The starting design is a 75-residue minibinder that lays its third strand along an exposed strand of the target, a ubiquitin-like domain-containing protein from lamiid plants.

Target: MSQPSRPKSPDDQTGMYIRVKRNKTTYFLQCVPSETILQIKEKLHEITDQPVENQRLILLPNREMLEDSKSLADQKVENDAVVALTLRKDDNEFEEVNIVRPNDFYQSREADGGSNW

Starting binder: QLIFRRRLGPNKIVEMRVIPYSPNIRISKKMRRAARRLFEKLVREEEGGGPGDVTIYVLIVDNNAPAALARIAAQ

Modelled complex:
Amino acid sequence: MSQPSRPKSPDDQTGMYIRVKRNKTTYFLQCVPSETILQIKEKLHEITDQPVENQRLILLPNREMLEDSKSLADQKVENDAVVALTLRKDDNEFEEVNIVRPNDFYQSREADGGSNW
Amino acid sequence: QLIFRRRLGPNKIVEMRVIPYSPNIRISKKMRRAARRLFEKLVREEEGGGPGDVTIYVLIVDNNAPAALARIAAQ
Repeated sequence: MSQPSRPKSPDDQTGMYIRVKRNKTTYFLQCVPSETILQIKEKLHEITDQPVENQRLILLPNREMLEDSKSLADQKVENDAVVALTLRKDDNEFEEVNIVRPNDFYQSREADGGSNW
Repeated sequence: QLIFRRRLGPNKIVEMRVIPYSPNIRISKKMRRAARRLFEKLVREEEGGGPGDVTIYVLIVDNNAPAALARIAAQ
């Protein structure tokens, strides 16, 4: 049983975004499912000036820590996912996750009709 | 460069900043329209939230941003 040489996954080529939340700020990051968490942290480094080693990313609401060497797809991070960003403090401990709006995880799609004018 | 802002109450502001990923990326008219649609969606979401918050959204755009923004607006 050999795999065909033509794997077609829309997720491999389709752009997606994730919501990276810290305190009262949400970063909408455009990415692809094949990107690794290390690559996501590198984007955040350029945006926030925080070195990768000072970043910890946690998938919400289940609070799973995302591993640098694994891709978004490997860890079931889907489009519009919410990921908490915590930073390493001076004592090598990370910040606590502090999400002001927990119901952001269950975003509603109501009222879409008003935006087409 | 491109900033959308809305006051929802005395202590409640929603702001969205649209930032090109690199200095060579320009914000097109199509991209601006899609960003505005996203901003209006986010404002509606915040209208149901608690009092007294300043919420900042940062939208990072690159060369593929029009397609990605169209996907966001369709949600």

The binder's I56, V58 and I60 form backbone hydrogen bonds with target K24, T26 and F28. From the binder's first helix, L42 rests against target F28, while E45 and E46 form salt bridges with target R19 and R101. Its second helix sets I72 against target Y17.

All structures here are modeled, and all binding outcomes are predicted rather than measured. Each mutant is compared with the parent, the best design so far.

## Mutant 1

Problem: Should we consider E45Y+V54D+N64H a downgrade?

Solution: No, it is predicted to be a lateral move, and the parent stays. Binder position 45 trades its salt bridge with target R19 for a hydrogen bond to target R101 and packing against target R101 and D104, which may compensate. The other two positions remain peripheral.

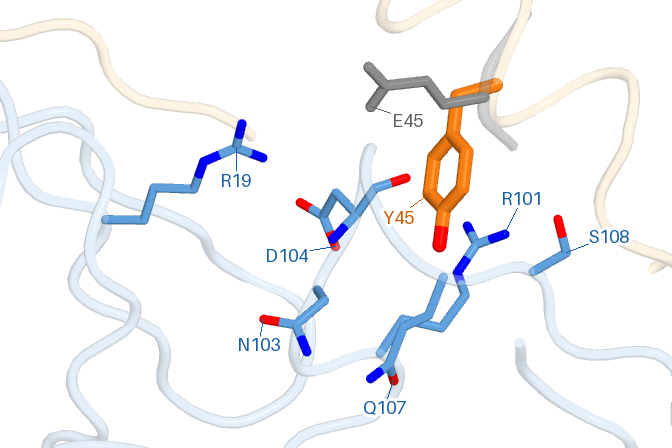
E45Y near target R19, R101 and D104, with the old side chain gray, the new one orange and target residues blue. Each close-up shows one of several predicted models, with close polar atoms joined by dashes; only those that persist from model to model count as bonds in the text.

## Mutant 2

Problem: Is L42V+G49S+I72L likely to gain or lose affinity?

Solution: It is predicted to gain a great deal, and becomes the parent. The binder's V42 still meets target F28, S49 skims the target's tail, and L72 only brushes target Y17. As the pose shifts, binder M16 reaches target F28 and binder K41 pairs with target D80, though it also nears the positive target R19, and the salt bridge to target R101 goes. The new seating may explain the gain, but no single swap can be credited.

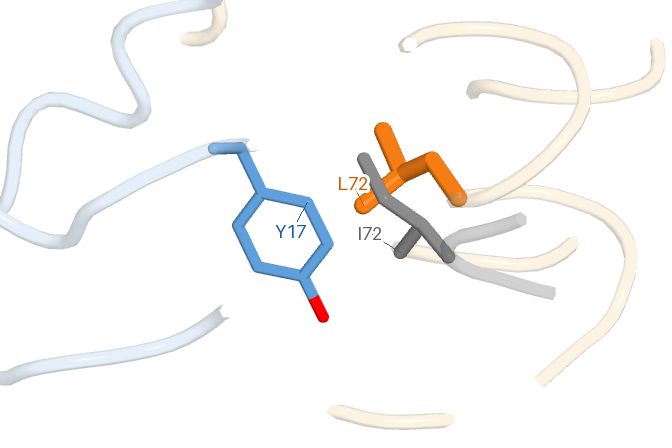
I72L beside target Y17.

## Mutant 3

Problem: After D53N+P66A, does binding go down?

Solution: No, predicted binding goes up, and both swaps carry forward. Binder position 53 still lies against target K24, with a neutral hydrogen bond replacing its salt bridge. Position 66 has no lasting target contact before or after. The pose shifts, and these contacts do not explain the gain.

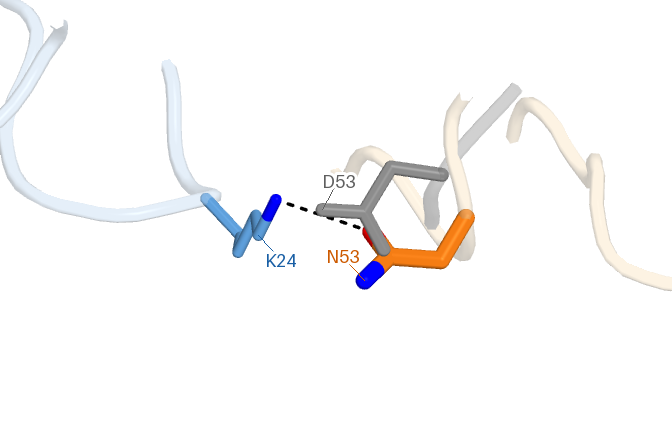
D53N beside target K24.

## Mutant 4

Problem: How does Y21H change binding?

Solution: It leaves predicted binding about as is, and the parent stays. The binder's loop residue Y21 only grazes target K43 and E46, and histidine still grazes the latter, so there seems little to lose.

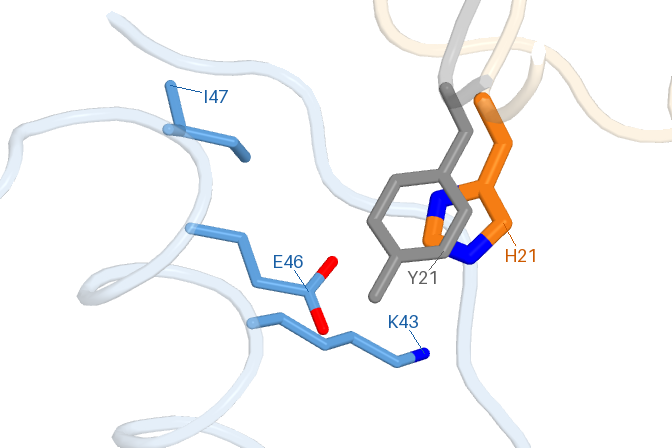
Y21H near target K43, E46 and I47.

## Mutant 5

Problem: How does I60A alter the interaction?

Solution: The predicted interaction is diminished, and the swap is dropped. Alanine preserves the binder strand's backbone bonds to target Y17 and F28, but cannot reach target L29 and I47 as isoleucine does. Uncovering that hydrophobic patch is the likely cost.

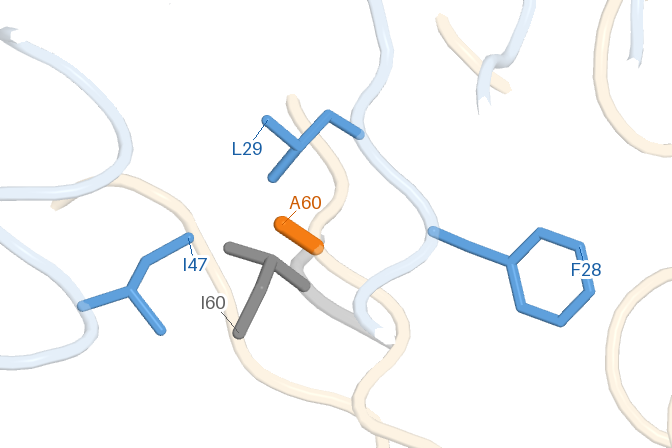
I60A near target F28, L29 and I47.

## Mutant 6

Problem: Would you call Y21E+E45Q+Q75H a stronger or weaker binder?

Solution: Far weaker, by prediction, so the parent stays. Binder position 45 goes from a salt bridge to a hydrogen bond with target R19, positions 21 and 75 lose their faint contacts, and binder K41 parts from target D80. Losing two charge pairs plausibly hurts, though the swaps cannot be separated.

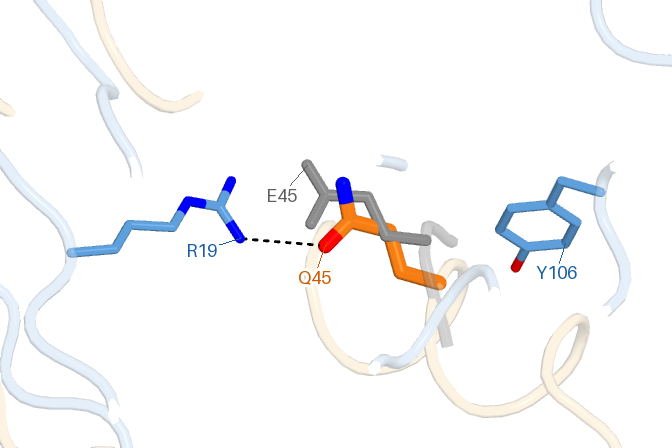
E45Q near target R19 and Y106.

## Mutant 7

Problem: Does Y21N count as a downgrade from the parent?

Solution: No, it is computed to be roughly level, and is not kept. Asparagine gives up the tyrosine's light touch on target K43 and E46, again suggesting that this binder loop position contributes little in this pose.

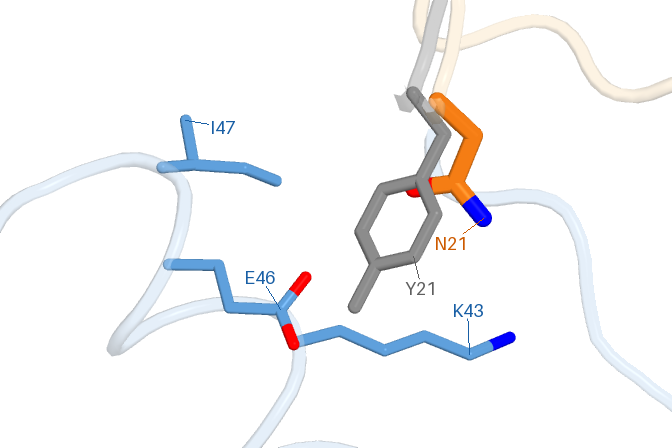
Y21N near target K43, E46 and I47.

## Mutant 8

Problem: Would you expect A68P to gain or lose affinity?

Solution: It is predicted to gain, and becomes the parent. In the binder's second helix, alanine contacts target G15 and Y17, and proline adds target M16. The strand pairing also slips: binder T55 replaces I56 as the backbone partner of target K24, to which binder P51 now bonds too. Proline's compact, rigid ring may favor this seating, even though binder M16 leaves target F28.

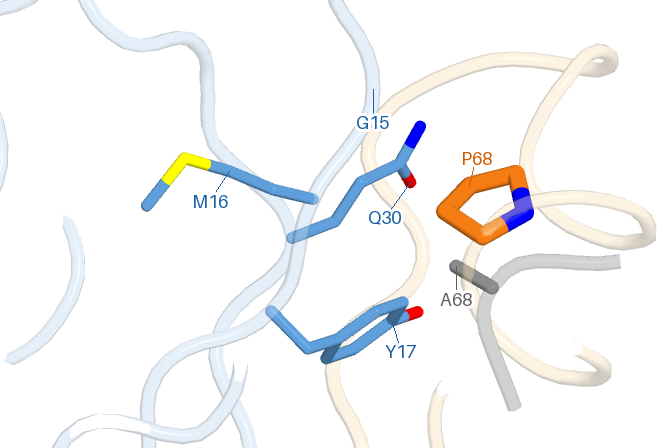
A68P near target G15, M16, Y17 and Q30.

## Mutant 9

Problem: With N53D+P68A, is binding going down?

Solution: Yes, predicted binding falls, and neither reversal is kept. Binder D53 recovers its salt bridge with target K24, but A68 loses target M16 and the strand returns to its earlier pairing. The restored charge pair apparently cannot make up the difference.

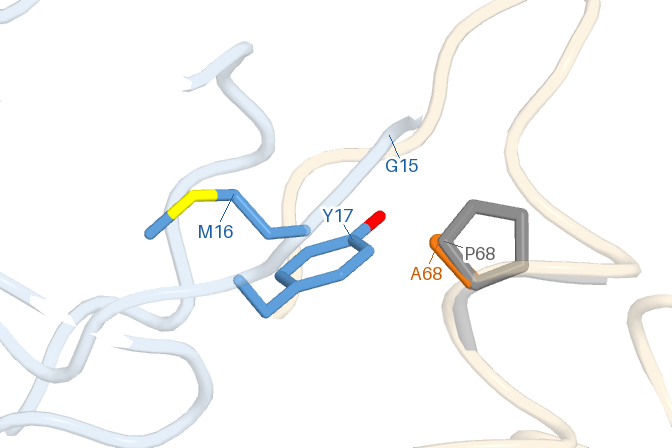
P68A near target G15, M16 and Y17, with the old binder laid onto the new pose.

## Mutant 10

Problem: Briefly, what does P51D do to binding?

Solution: It erodes predicted binding and is dropped. The binder loop loses its backbone hydrogen bond to target K24, and binder P68 slips off target M16. Although aspartate could pair with lysine, no salt bridge forms. Proline may help by holding the loop in shape.

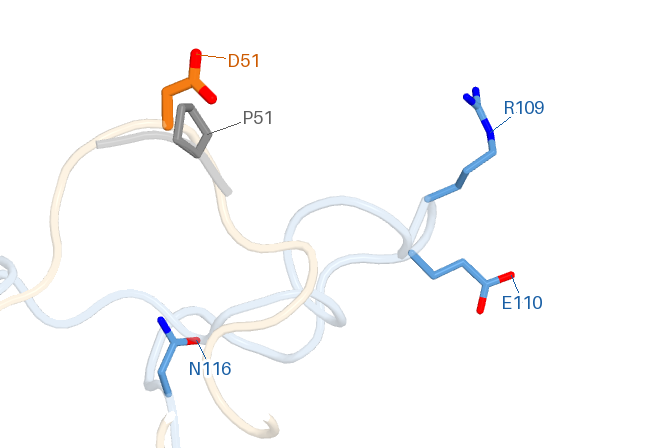
P51D with target R109, E110 and N116.

## Mutant 11

Problem: What happens to the interaction with P68Q?

Solution: The modeled interaction is greatly diminished, so proline stays. Glutamine keeps contact with target G15 and Y17 but loses target M16, and binder P51 and T55 lose their bonds to target K24. A flexible polar side chain seems unable to maintain the parent's seating.

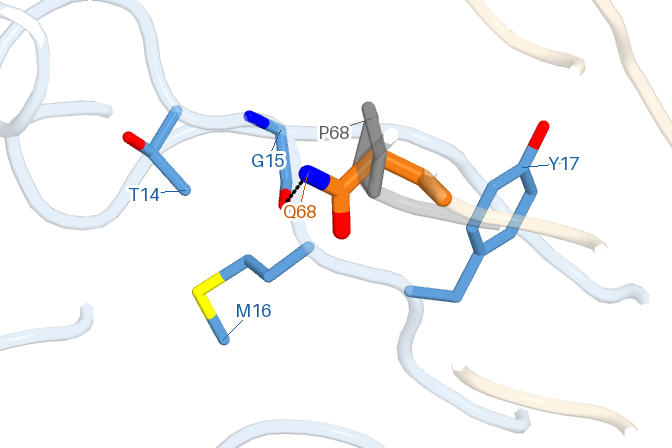
P68Q near target T14, G15, M16 and Y17.

## Mutant 12

Problem: Does Y57R+D62L make a stronger or weaker binder?

Solution: Weaker, by prediction, and both swaps are dropped. In the parent, binder Y57 lies against target T25, Y27 and I47 and pairs its backbone with target T26 and F28. Arginine merely leans on the latter two and brings its positive charge near target K21. Binder L62 replaces hydrogen bonds to target Q30 with packing against target Q30 and K43. Either swap could be responsible.

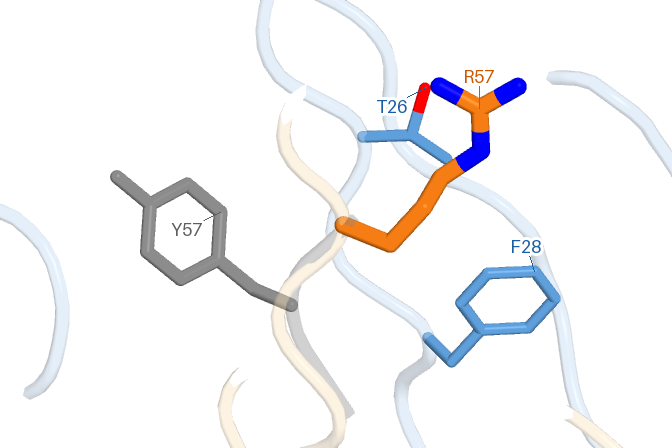
Y57R near target T26 and F28, with the old binder laid onto the new pose.

## Mutant 13

Problem: Should A65H+P68V be considered a downgrade?

Solution: Yes, it is a predicted downgrade, and the parent stays. Binder H65 gains a hydrogen bond to target Q30, and V68 touches the same residues as proline. Yet binder I56 again displaces T55 as the partner of target K24, suggesting that proline's shape matters beyond its contacts, although the histidine may also contribute.

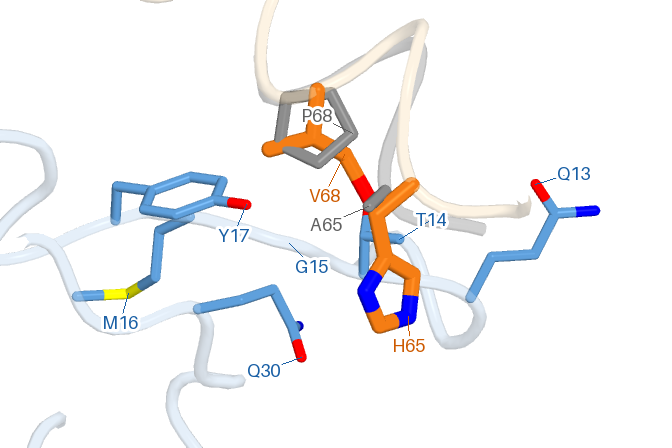
A65H+P68V near target G15, M16, Y17 and Q30.

## Mutant 14

Problem: Is affinity likely to rise or fall with V42I+Y57D+I60T?

Solution: It is predicted to fall sharply, and nothing is kept. Binder D57 retains the backbone pairing and contact with target Y27, but loses target T25 and I47. Binder I42 scarcely reaches target F28, while position 60, already marginal in this parent, remains so. Lost packing on both faces of the target strand is a plausible cause.

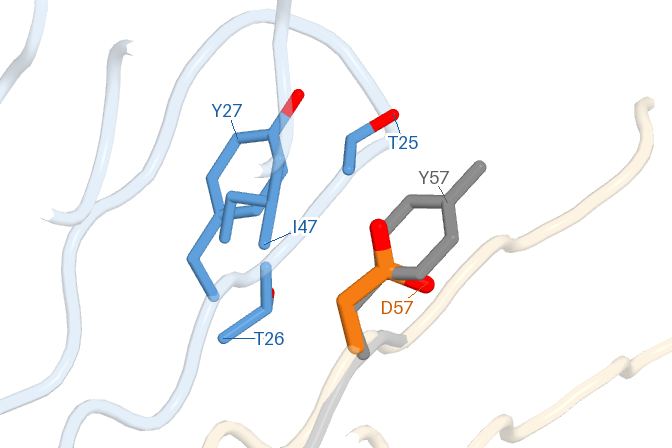
Y57D near target T25, T26, Y27 and I47.

## Mutant 15

Problem: Does binding drop after E45K?

Solution: Yes, predicted binding drops steeply, so glutamate stays. Binder E45 now only brushes target R19, but lysine puts a positive charge beside that arginine. The pose shifts and backbone bonds to target K24 break. Repulsion is the likely trigger, so even a faint contact can constrain charge.

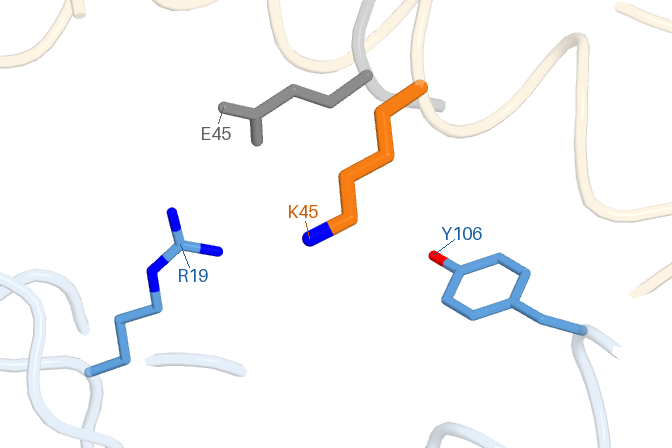
E45K near target R19 and Y106.

## Mutant 16

Problem: How, in short, does V42F+L72V change binding?

Solution: It severely erodes predicted binding, and the parent stays. Binder L72 by now contacts target Y17, F28 and D80, and the shorter valine loses the last. Binder F42 still meets target F28, but binder I56 no longer does. The bulky ring may crowd this shared surface, though neither swap is tested alone.

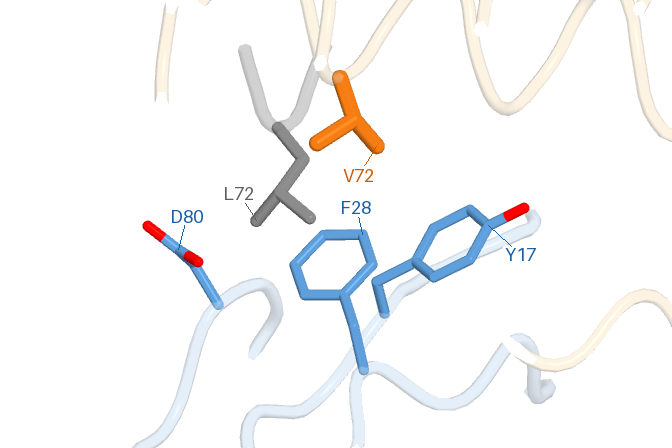
L72V near target Y17, F28 and D80.

## Mutant 17

Problem: How is the interaction altered by T55H+P68W?

Solution: The predicted interaction is greatly diminished, and both swaps are dropped. Binder position 55 loses its backbone pairing with target K24 and T26, while W68 leaves target G15, M16 and Y17 for target Q30. The binder adopts a different pose, perhaps because the larger rings do not fit the old one.

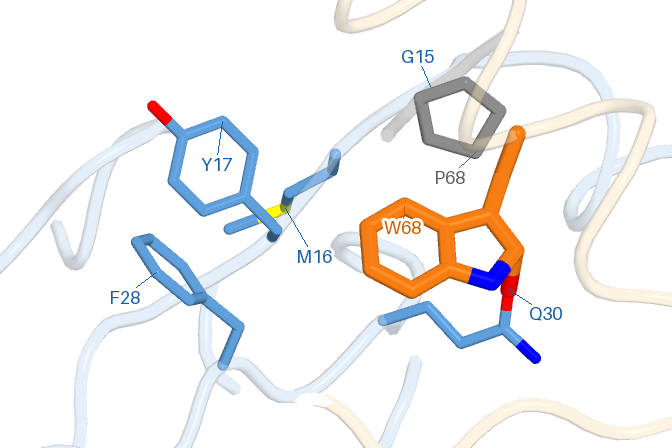
P68W near target G15, M16, Y17, F28 and Q30.

## Mutant 18

Problem: If we make G50E+D62T+P68Y, is the binder stronger or weaker?

Solution: It is computed to be weaker, and the parent stays. Binder E50 makes only glancing contacts, and T62 loses the hydrogen bonds to target Q30. Binder Y68 bonds to the backbone of target F28 and Q30 but abandons target G15 and M16. The new bonds apparently do not repay the losses.

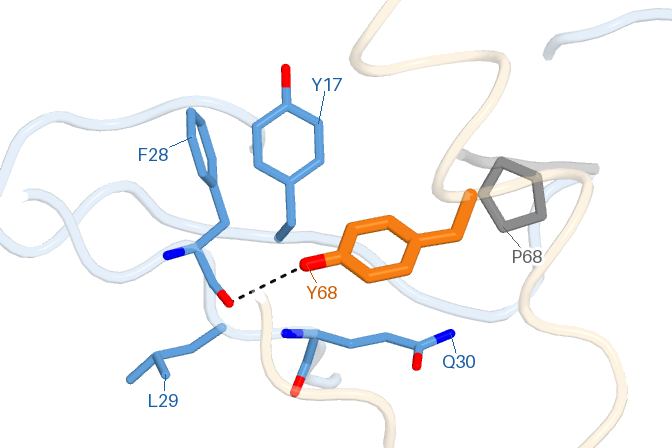
P68Y near target Y17, F28, L29 and Q30, with the old binder laid onto the new pose.

## Mutant 19

Problem: Is I56V+V61T a downgrade from the parent?

Solution: Yes, by prediction, and neither swap is kept. Binder V56 still meets target F28, while T61 keeps its contacts with target Q30 and K43 and adds a hydrogen bond to the former. The contacts do not explain the loss, though both swaps reduce hydrophobic surface.

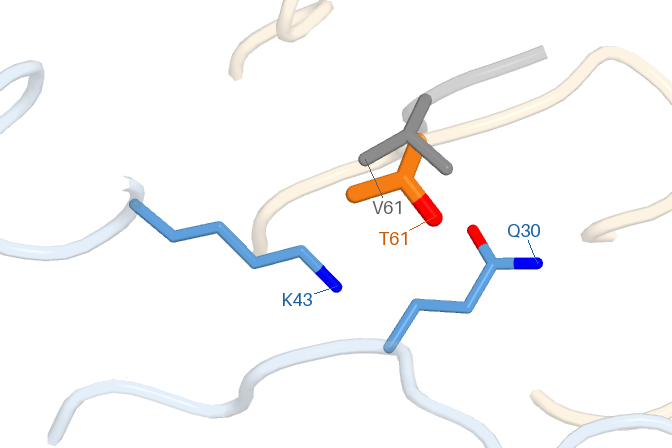
V61T near target Q30 and K43.

## What the target wants

The best design is mutant 8, which carries L42V+G49S+D53N+P66A+A68P+I72L and is predicted to bind far better than the start.

Final binder: QLIFRRRLGPNKIVEMRVIPYSPNIRISKKMRRAARRLFEKVVREEEGSGPGNVTIYVLIVDNNAAAPLARLAAQ

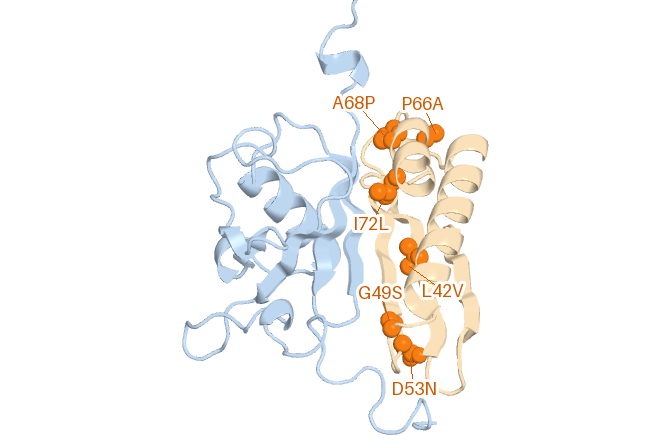
The final complex, with the target pale blue, the binder pale orange and side chains that differ from the start as orange spheres.

The predictions favor a binder strand that pairs with target K24, T26 and F28, here through T55, Y57 and L59, with hydrophobic cover on both faces. On one face, the binder's aromatic Y57 and aliphatic L59 cover target Y27, L29 and I47. On the other, its medium-sized aliphatic L38, V42, I56, V58 and L72 gather around target F28 and Y17.

At the edges, they favor proline at binder position 68, against target G15, M16 and Y17, and at position 51, beside target K24. Hydrogen bonds from binder D62 to target Q30 also appear worth keeping, though that evidence comes from combined swaps.

They disfavor a positive charge at binder position 45, near target R19, and trimming the side chains that cover target I47. Mutants with charged residues at binder position 57, or large rings at 42, 55 or 68, also fare poorly, always alongside other swaps. An added hydrogen bond or salt bridge is not predicted to rescue a design that gives up this strand pairing and packing.